The target, a Roadblock/LAMTOR2 domain-containing protein from Verrucomicrobiota, has this sequence: MTGIGMLTAEDQMAIEQLLIDFLRKSEAQWSALVDKGGNLFAQYGDTGSLDLSILSALAAGSFAATHELAKRLGESEFSALYHEGQGMHILMSALHHECLLVTIFGEKTNIGLVRFYAQQVTTMLNGILQAVRDKEATMDPLLLDGDFLDDAIS

The starting design is a 64-residue minibinder: SFSFSSSIRMISESVYEDEDGNLILEAVFEDENGNKLTVVYKLDIETKWIYVSFYDEDGVELFN

Here is the predicted structure of the unmutated complex.
């Protein structure tokens, strides 16, 4: 597992609390953290009709698409991926360490409000993910290459 | 009815510009059972938002 390999129960609870707070403020329906392989490692809320088996395609495709687009445009990361449906919308926000915050929302809210609070929660989530990455780096010197990427994002 | 598993690979991709100059990536994913999902990514170069659409093997839009 690249990026995030070892979350303690305490880290998972801290992340989940941030997701709870995010959903209350944004009125979004569901949110989750997903890694590059599509592995869900934190979530809160009600997915509605979304089949979670699609998360691997969302994660893999999002990373592949942003990689190809970055090469053509000289960008290192995307700002967000957005699917606008009829009554169900999906916002995918980039996190450090090749993770995504996936948010589902419906008609009780809107993309402007969801995006606003997603920007705040991603900042806090990135803090937790960096701390997890730092613990892993002290255990395995070969993970030092990841620190370079984090500096480029901030 | 759409069915897709989490064990996937990208089997093709194409990149082009639309008539408005937006960069488009079309990726086809295949699951372990041979089911295919097409995902279309449209980059708005001004906002750096990527708009995402999903299609089944028959070209029918999913999750719309």
């Amino acid at each position: 597992m690249t990026g995030i390999g070892m979350l303690t129960a305490e880290d998972q609870m801290a992340i989940e609390q941030l997701l709870i707070d995010f959903l209350r403020k944004s009125e979004a329906q569901w949110s989750a953290l997903v890694d590059k392989g599509g592995n869900l490692f934190a979530q809160y809320g009600d997915t509605g009709s979304l089949d979670l088996s699609i998360l691997s395609a969302l994660a893999a495709g999002s990373f592949a698409a942003t990689h190809e687009l970055a090469k053509r445009l000289g960008e290192s990361e995307f700002s967000a991926l957005y699917h606008e449906g009829q009554g169900m919308h999906i916002l995918m926000s980039a996190l450090h360490h090749e993770c995504l915050l996936v948010t589902i929302f419906g008609e009780k809210t809107n993309i402007g409000l969801v995006r606003f609070y997603a920007q705040q929660v991603t900042t806090m989530l990135n803090g937790i993910l960096q701390a997890v990455r730092d613990k892993e780096a002290t255990m395995d010197p070969l993970l030092l290459d990841g620190d370079f990427l984090d500096d480029a994002i901030s | 009815s759409f069915s897709f598993s989490s064990s996937i690979r990208m089997i093709s991709e194409s990149v082009y510009e639309d008539e408005d100059g937006n960069l488009i990536l079309e990726a086809v994913f295949e699951d372990e059972n041979g089911n295919k999902l097409t995902v279309v990514y449209k980059l708005d170069i001004e906002t750096k938002w990527i708009y995402v659409s999903f299609y089944d093997e028959d070209g029918v839009e999913l999750f719309n």

The site combines a helical face of the target, running from Ser53 to Leu73, with a neighboring strand, Ala80 to His83. The binder lays its sheet against the helical face and pairs its fourth strand with the target's strand through backbone hydrogen bonds. All structures here are computed, so every effect on binding is a prediction, not a measurement.

## Trial 1: Leu43 and Phe54

What is the predicted binding outcome of p.Leu43Gln with p.Phe54Val? A reduction. In the starting design, binder Leu43 rests on target Leu73, and binder Phe54 on target Leu58 and His83. The variant cannot be placed reliably, so its contacts are unknown. One swap adds polarity and the other removes bulk, and either could loosen a hydrophobic contact. The starting sequence remains the working design.

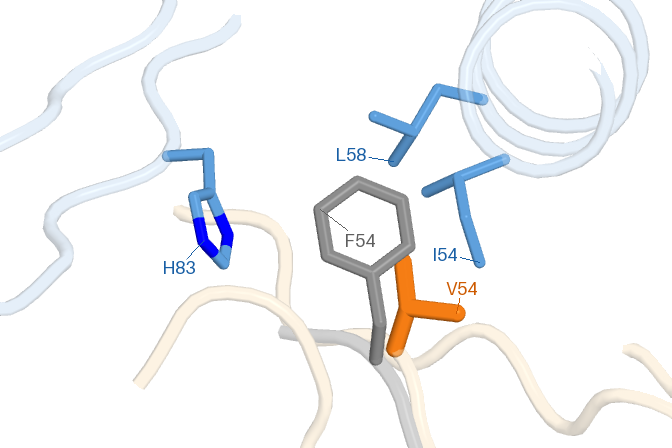
The p.Phe54Val swap near target Ile54, Leu58 and His83, with the old side chain gray, the new one orange and target residues blue. Dashes in these pictures mark polar contacts in a single prediction; the discussion ignores those that don't recur across predictions.

## Trial 2: Phe29 and Glu61

Would the binder do better or worse after p.Phe29Gly and p.Glu61Val? Far worse, the prediction says. Binder Phe29 lies over target Gly61, while binder Glu61, in a loop, only grazes target His83. Again no trustworthy arrangement emerges. Glycine removes the ring and tends to destabilize strands, a plausible cause, though the two swaps cannot be separated. Neither is kept.

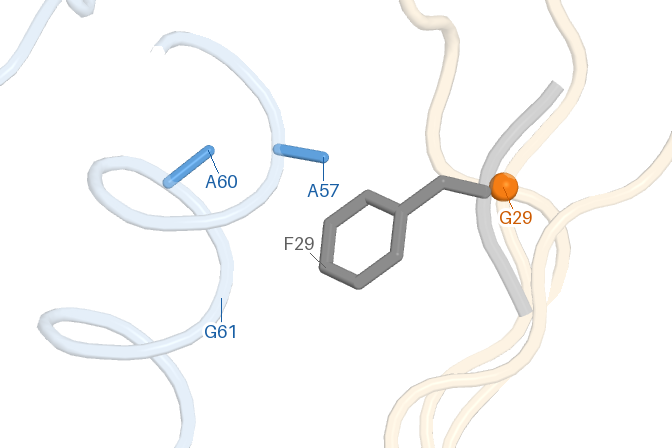
The p.Phe29Gly swap, laid onto the earlier design's pose, beside target Ala57, Ala60 and Gly61.

## Trial 3: Val39

How does p.Val39Ile change binding? It is predicted to boost it greatly. On the binder's third strand, Val39 makes no lasting contact, whereas Ile39 reaches target Ala57 and Leu58. Nearby, binder Tyr41 also engages target Leu58, and binder Phe29 shifts from target Gly61 toward Ala57. Isoleucine keeps valine's strand-friendly branching and adds one carbon, apparently enough to close a gap against the helix. This becomes the working design.

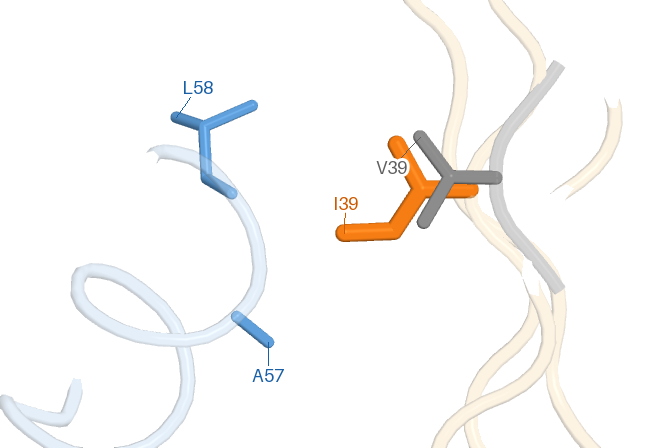
The p.Val39Ile swap beside target Ala57 and Leu58.

## Trial 4: Ile8, Phe29 and Val52

How do p.Ile8Thr, p.Phe29Tyr and p.Val52Leu compare with the working design? Together they probably underperform it in predicted binding. Binder Ile8 packs against target Ser53 and Ala57, but the smaller, polar Thr8 only skims the helix. Binder Tyr29 gives up target Ala60 and hydrogen-bonds to the Gly61 backbone. Binder Leu52 adds packing with target Leu81, His83 and Met92. The losses on the helix may outweigh that gain, and all three swaps are dropped.

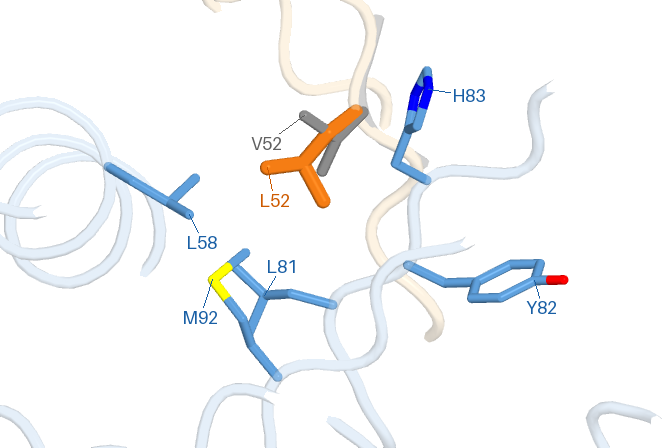
The p.Val52Leu swap among target Leu58, Leu81, Tyr82, His83 and Met92.

## Trial 5: Tyr41, Ile45 and Trp49

What outcome is expected from p.Tyr41Phe, p.Ile45Pro and p.Trp49Phe? A large reduction in predicted binding. Binder Tyr41 packs broadly and hydrogen-bonds to the target backbone at Leu58 and Ser62; here Phe41 retains only target Ala65. Binder Pro45 loses isoleucine's faint touch on target Leu73. The smaller ring at binder position 49 keeps target Tyr82 but lets go of Ser79 and Leu91. With losses at each position, no single swap can be blamed. The working design stands.

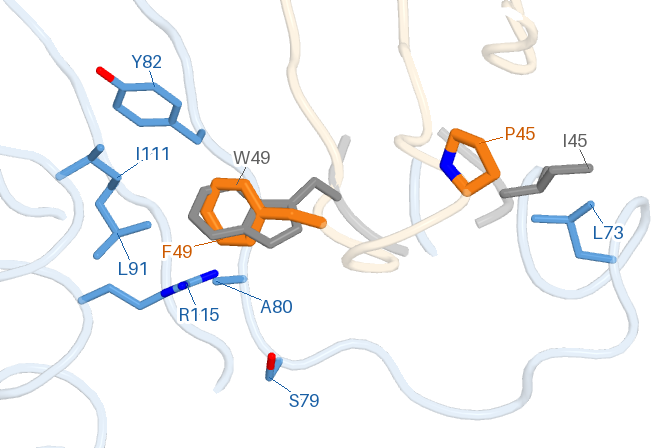
The p.Trp49Phe and p.Ile45Pro swaps with target Leu73, Ser79, Ala80, Tyr82, Leu91, Ile111 and Arg115.

## Trial 6: Phe29

Would the binder bind better or worse with p.Phe29Leu alone? Much worse, to judge by the model. Binder Phe29 covers target Ala57 and Ala60, while Leu29 reaches only Ala57. Binder Ile39 and Tyr41 also stop packing on target Leu58. Hydrophobicity alone seems insufficient: a broad, flat ring may cover these small helix residues better and help seat its neighbors. Phe29 stays.

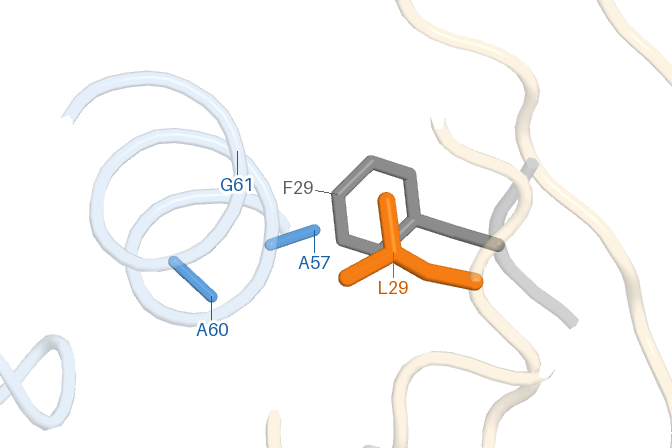
The p.Phe29Leu swap over target Ala57, Ala60 and Gly61.

## Trial 7: Phe2 and Tyr51

What do p.Phe2Leu and p.Tyr51Leu do to binding? They erode it sharply in the prediction. Binder Leu2 finds target Leu40, where Phe2 has no stable partner. On the fourth strand, binder Tyr51 packs against target Tyr82, which Leu51 hardly reaches. The whole binder also shifts, and its Leu23 leaves target Leu73. Either the lost aromatic pairing or the new contact near the chain's start could be responsible. Both swaps are discarded.

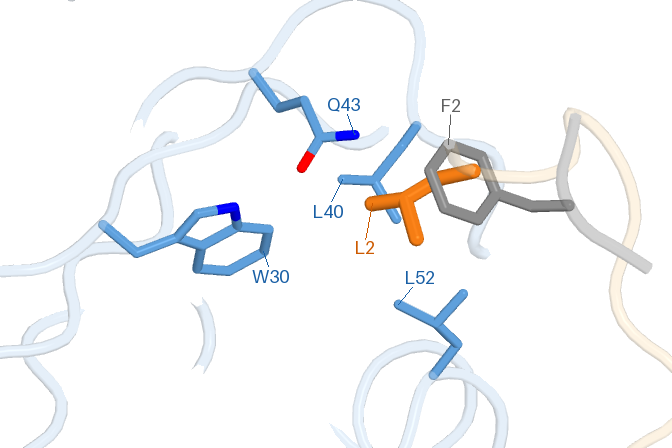
The p.Phe2Leu swap with target Trp30, Leu40, Gln43 and Leu52.

## Trial 8: Leu25 and Val52

Where do p.Leu25Ala and p.Val52Leu stand against the working design? They probably outperform it in modeled binding. Binder Leu25 meets target Ala65 and Glu68, whereas Ala25 meets Ala65 and Leu69, perhaps letting the sheet settle closer. Binder Leu52 keeps valine's backbone bonds and extends its packing from target Tyr82 to Leu81 and His83. Leu52 also appears in the lower-ranked variant of trial 4, so the credit belongs to this pair, and both swaps carry forward.

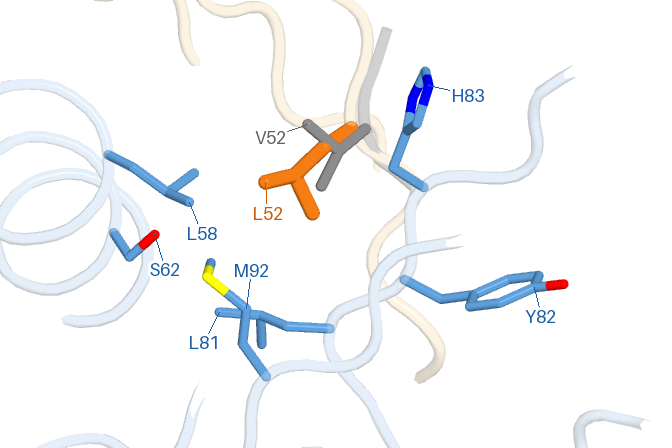
The p.Val52Leu swap with target Leu58, Ser62, Leu81, Tyr82, His83 and Met92.

## Trial 9: Leu52

What is the computed binding outcome of p.Leu52Phe? No meaningful shift. Binder Phe52 keeps leucine's contacts and also reaches target Leu58, Ile90 and Met92, while binder Ser6 loses a backbone hydrogen bond to target Ser56. The pocket evidently has room for a ring, but the contacts do not explain why the extra packing brings no gain. The working design keeps Leu52.

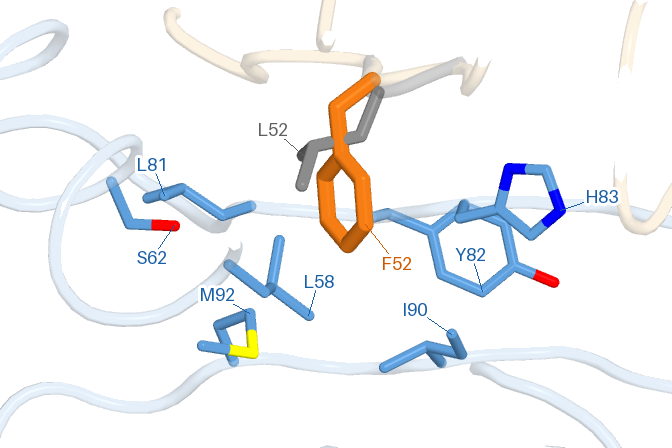
The p.Leu52Phe swap among target Leu58, Leu81, Tyr82, His83, Ile90 and Met92.

## Trial 10: Ser53

Is binding expected to be better or worse after p.Ser53Thr? Neither; it should be similar. Binder position 53 only brushes target His83, whether it holds serine or threonine. The added methyl group finds nothing new to pack against, which suggests a tolerant spot at the edge of the interface. The swap is not adopted.

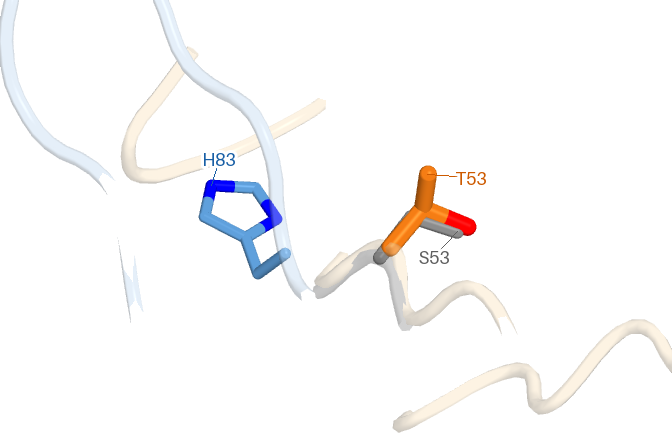
The p.Ser53Thr swap beside target His83.

## Trial 11: Leu43, Ile50 and Phe63

How do p.Leu43Val, p.Ile50Val and p.Phe63Glu change binding? They are predicted to weaken it greatly. Binder Val43 keeps target Leu73 and Phe78 and picks up Leu69, which binder position 50 gives up on shrinking to valine. Binder Phe63 packs on target Leu50 and Ile54, with a backbone bond to His83; Glu63 loses all this and merely grazes target Gln86. A charge is ill suited to that hydrophobic patch, making it a likely but unproven culprit. None is kept.

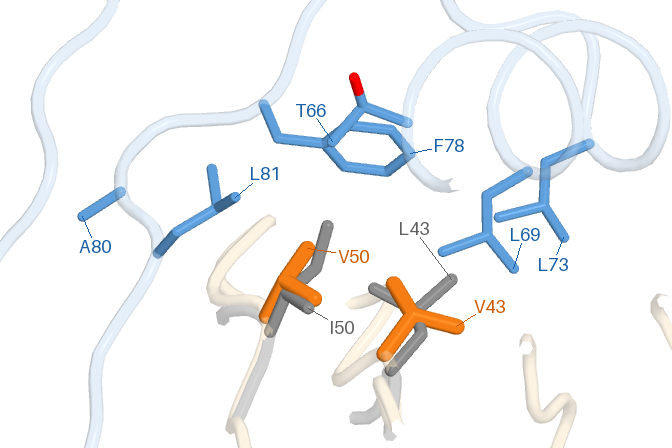
The p.Ile50Val and p.Leu43Val swaps with target Thr66, Leu69, Leu73, Phe78, Ala80 and Leu81.

## Trial 12: Ser5, Ile39 and Ile50

How do p.Ser5Ala, p.Ile39Ala and p.Ile50Phe measure up to the working design? They probably fall far short in predicted binding. Binder Ser5 is peripheral, but binder Ile39 sits on target Ala57, and binder Ile50 fits among target Leu69, Phe78 and Leu81. The variant has no dependable position on the target. Alanine may reopen the gap that trial 3 closes, and phenylalanine may crowd its pocket. The working design is unchanged.

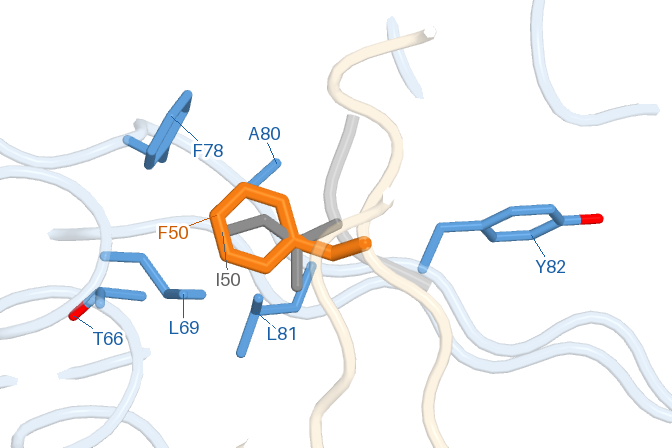
The p.Ile50Phe swap among target Thr66, Leu69, Phe78, Ala80, Leu81 and Tyr82.

## Trial 13: Lys48 and Trp49

What binding outcome is predicted for p.Lys48Gly with p.Trp49Lys? A steep reduction. Binder Lys48 forms a salt bridge with target Glu75 and a backbone bond with Ser79. Binder Trp49 spreads across target Ser79, Ala80, Tyr82, Ile111 and Arg115. The variant's placement is too uncertain to read, but glycine cannot make that bridge, and lysine would trade a broad ring for a positive charge near target Arg115. Both swaps are set aside.

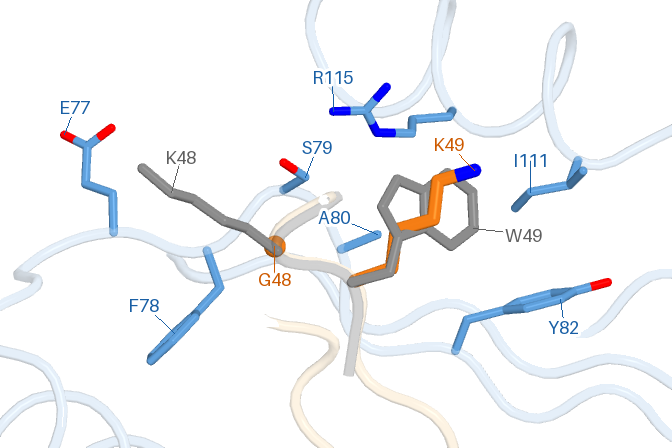
The p.Trp49Lys and p.Lys48Gly swaps, laid onto the earlier design's pose, near target Phe78, Ser79, Ala80, Tyr82, Ile111 and Arg115.

## Trial 14: Glu13, Tyr41 and Leu52

Would the binder fare better or worse with p.Glu13Leu, p.Tyr41Phe and p.Leu52Phe? Better, according to the prediction. Binder Glu13 scarcely meets target Ala64 and Glu68; Leu13 packs on both and removes a negative charge near Glu68. Binder Phe41 trades hydrogen bonds to target Ser62 for packing on Leu58 and Leu81. Binder Phe52 again reaches target Leu58, Ile90 and Met92. Since Phe52 alone is neutral in trial 9, the gain presumably needs at least one of its companions. All three enter the working design.

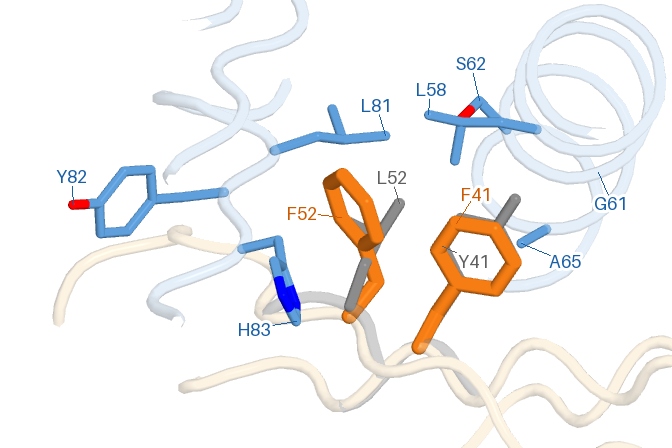
The p.Leu52Phe and p.Tyr41Phe swaps with target Leu58, Gly61, Ser62, Ala65, Leu81, Tyr82 and His83.

## Trial 15: Ser7 and Ser53

What do p.Ser7Asn and p.Ser53Asp do to predicted binding? They leave it much as it is. Binder position 7 has no persistent contact before or after. Binder Asp53 turns serine's light touch on target His83 into a hydrogen bond, but a bond at the rim may do little more than replace one to water. Neither swap is retained.

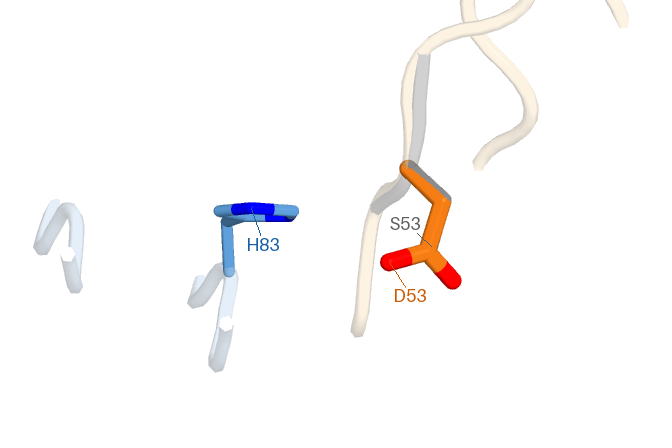
The p.Ser53Asp swap beside target His83.

## Trial 16: Ser6, Leu37 and Phe52

How do p.Ser6Ala, p.Leu37Tyr and p.Phe52Ile compare with the working design? They are predicted to trail it. Binder Ala6 loses serine's slight contact with target Ser53, and binder Tyr37 packs on target Ile54 as leucine does. Binder Ile52 keeps the strand pairing but falls short of target Ile90 and Met92. That may matter, yet leucine matches phenylalanine in trial 9 without those contacts, so the cause remains unclear. The swaps are dropped.

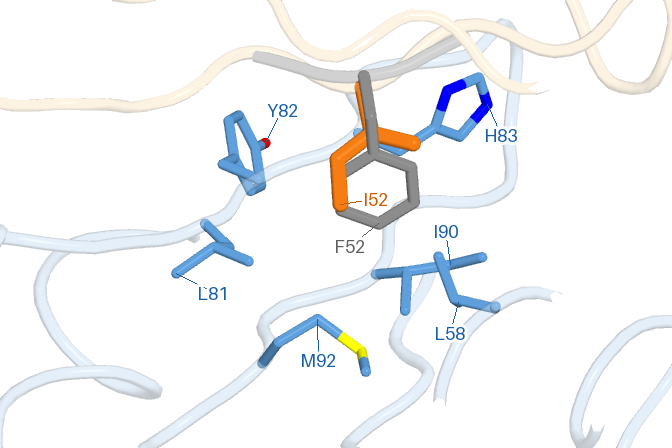
The p.Phe52Ile swap among target Leu58, Leu81, Tyr82, His83, Ile90 and Met92.

## Trial 17: Phe4 and Ser5

What is the expected binding outcome of p.Phe4Gly with p.Ser5Ala? No real change. Binder Phe4 packs on target Ile54 and makes a backbone bond to Ser53; Gly4 bonds to target Asp51 instead. Binder position 5 stays marginal. Meanwhile, binder Phe2 moves onto target Ser53 and Ile54, so this loop seems able to substitute one ring for another. The working design stays as it is.

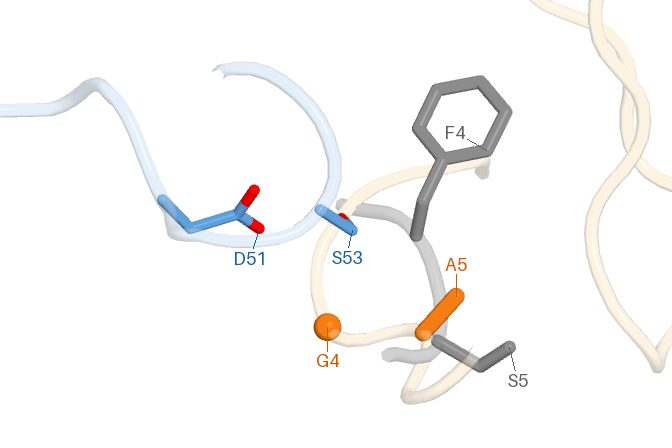
The p.Phe4Gly and p.Ser5Ala swaps near target Asp51 and Ser53, with the old binder laid onto the new pose.

## Trial 18: Ser5 and Phe41

Is the binder predicted to bind better or worse after p.Ser5Gln and p.Phe41Tyr? Neither; it should be about level. Binder Gln5 loses serine's faint contact with target Ser53. Binder Tyr41 gives up packing on target Leu58 and Leu81 but hydrogen-bonds to Ser62 and the Leu58 backbone, apparently an even exchange. Neither swap is kept. By inference, this points toward binder Leu13 as a contributor in trial 14, although it is never tried alone.

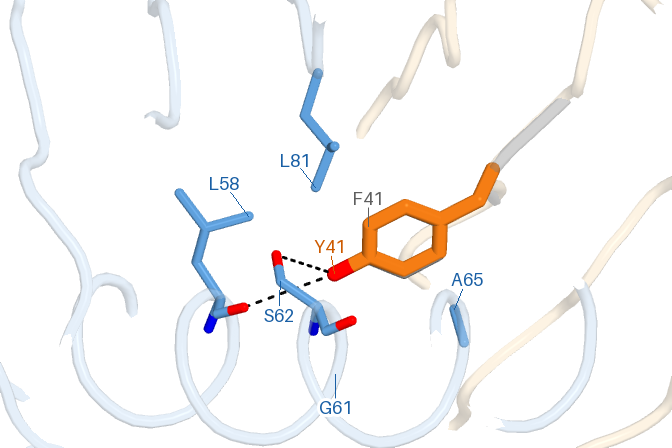
The p.Phe41Tyr swap with target Leu58, Gly61, Ser62, Ala65 and Leu81.

## What the target asks of a binder

The best design overall comes from trial 14: SFSFSSSIRMISLSVYEDEDGNLIAEAVFEDENGNKLTIVFKLDIETKWIYFSFYDEDGVELFN

It differs from the start by p.Glu13Leu, p.Leu25Ala, p.Val39Ile, p.Tyr41Phe and p.Val52Phe. It is predicted to bind far better, with a confidently modeled interface.

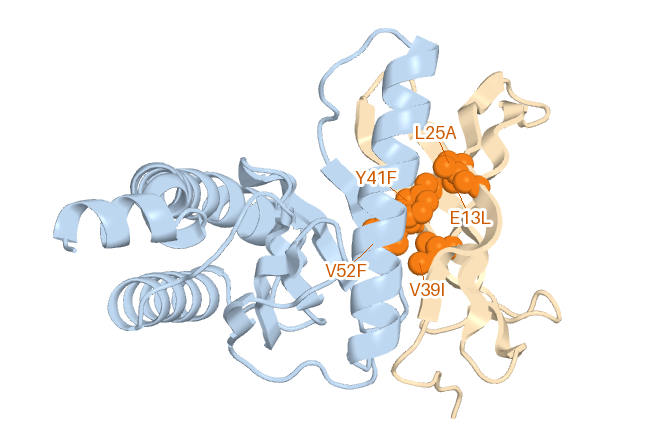
The whole final complex, with the target pale blue, the binder pale orange and side chains that differ from the start as orange spheres.

The predictions favor a closely fitted hydrophobic sheet over the target's helical face. The clearest evidence, from single swaps, supports isoleucine at binder position 39 and phenylalanine at 29, both near target Ala57. Binder position 41 accepts phenylalanine or tyrosine, while a small Ala25 and an uncharged Leu13 are favored in combination with other swaps.

Along the target's strand, the predictions favor preserving the backbone pairing, with leucine or phenylalanine at binder position 52. Grouped swaps also argue, less directly, for keeping binder Lys48 opposite target Glu75, along with the binder's aliphatic Leu43 and Ile50 and its aromatic Trp49, Tyr51, Phe54 and Phe63.

They weigh against shrinking these anchors or putting charges on their hydrophobic patches. The swaps tried at binder positions 4, 5, 7 and 53 offer little, and an extra contact does not by itself promise stronger predicted binding.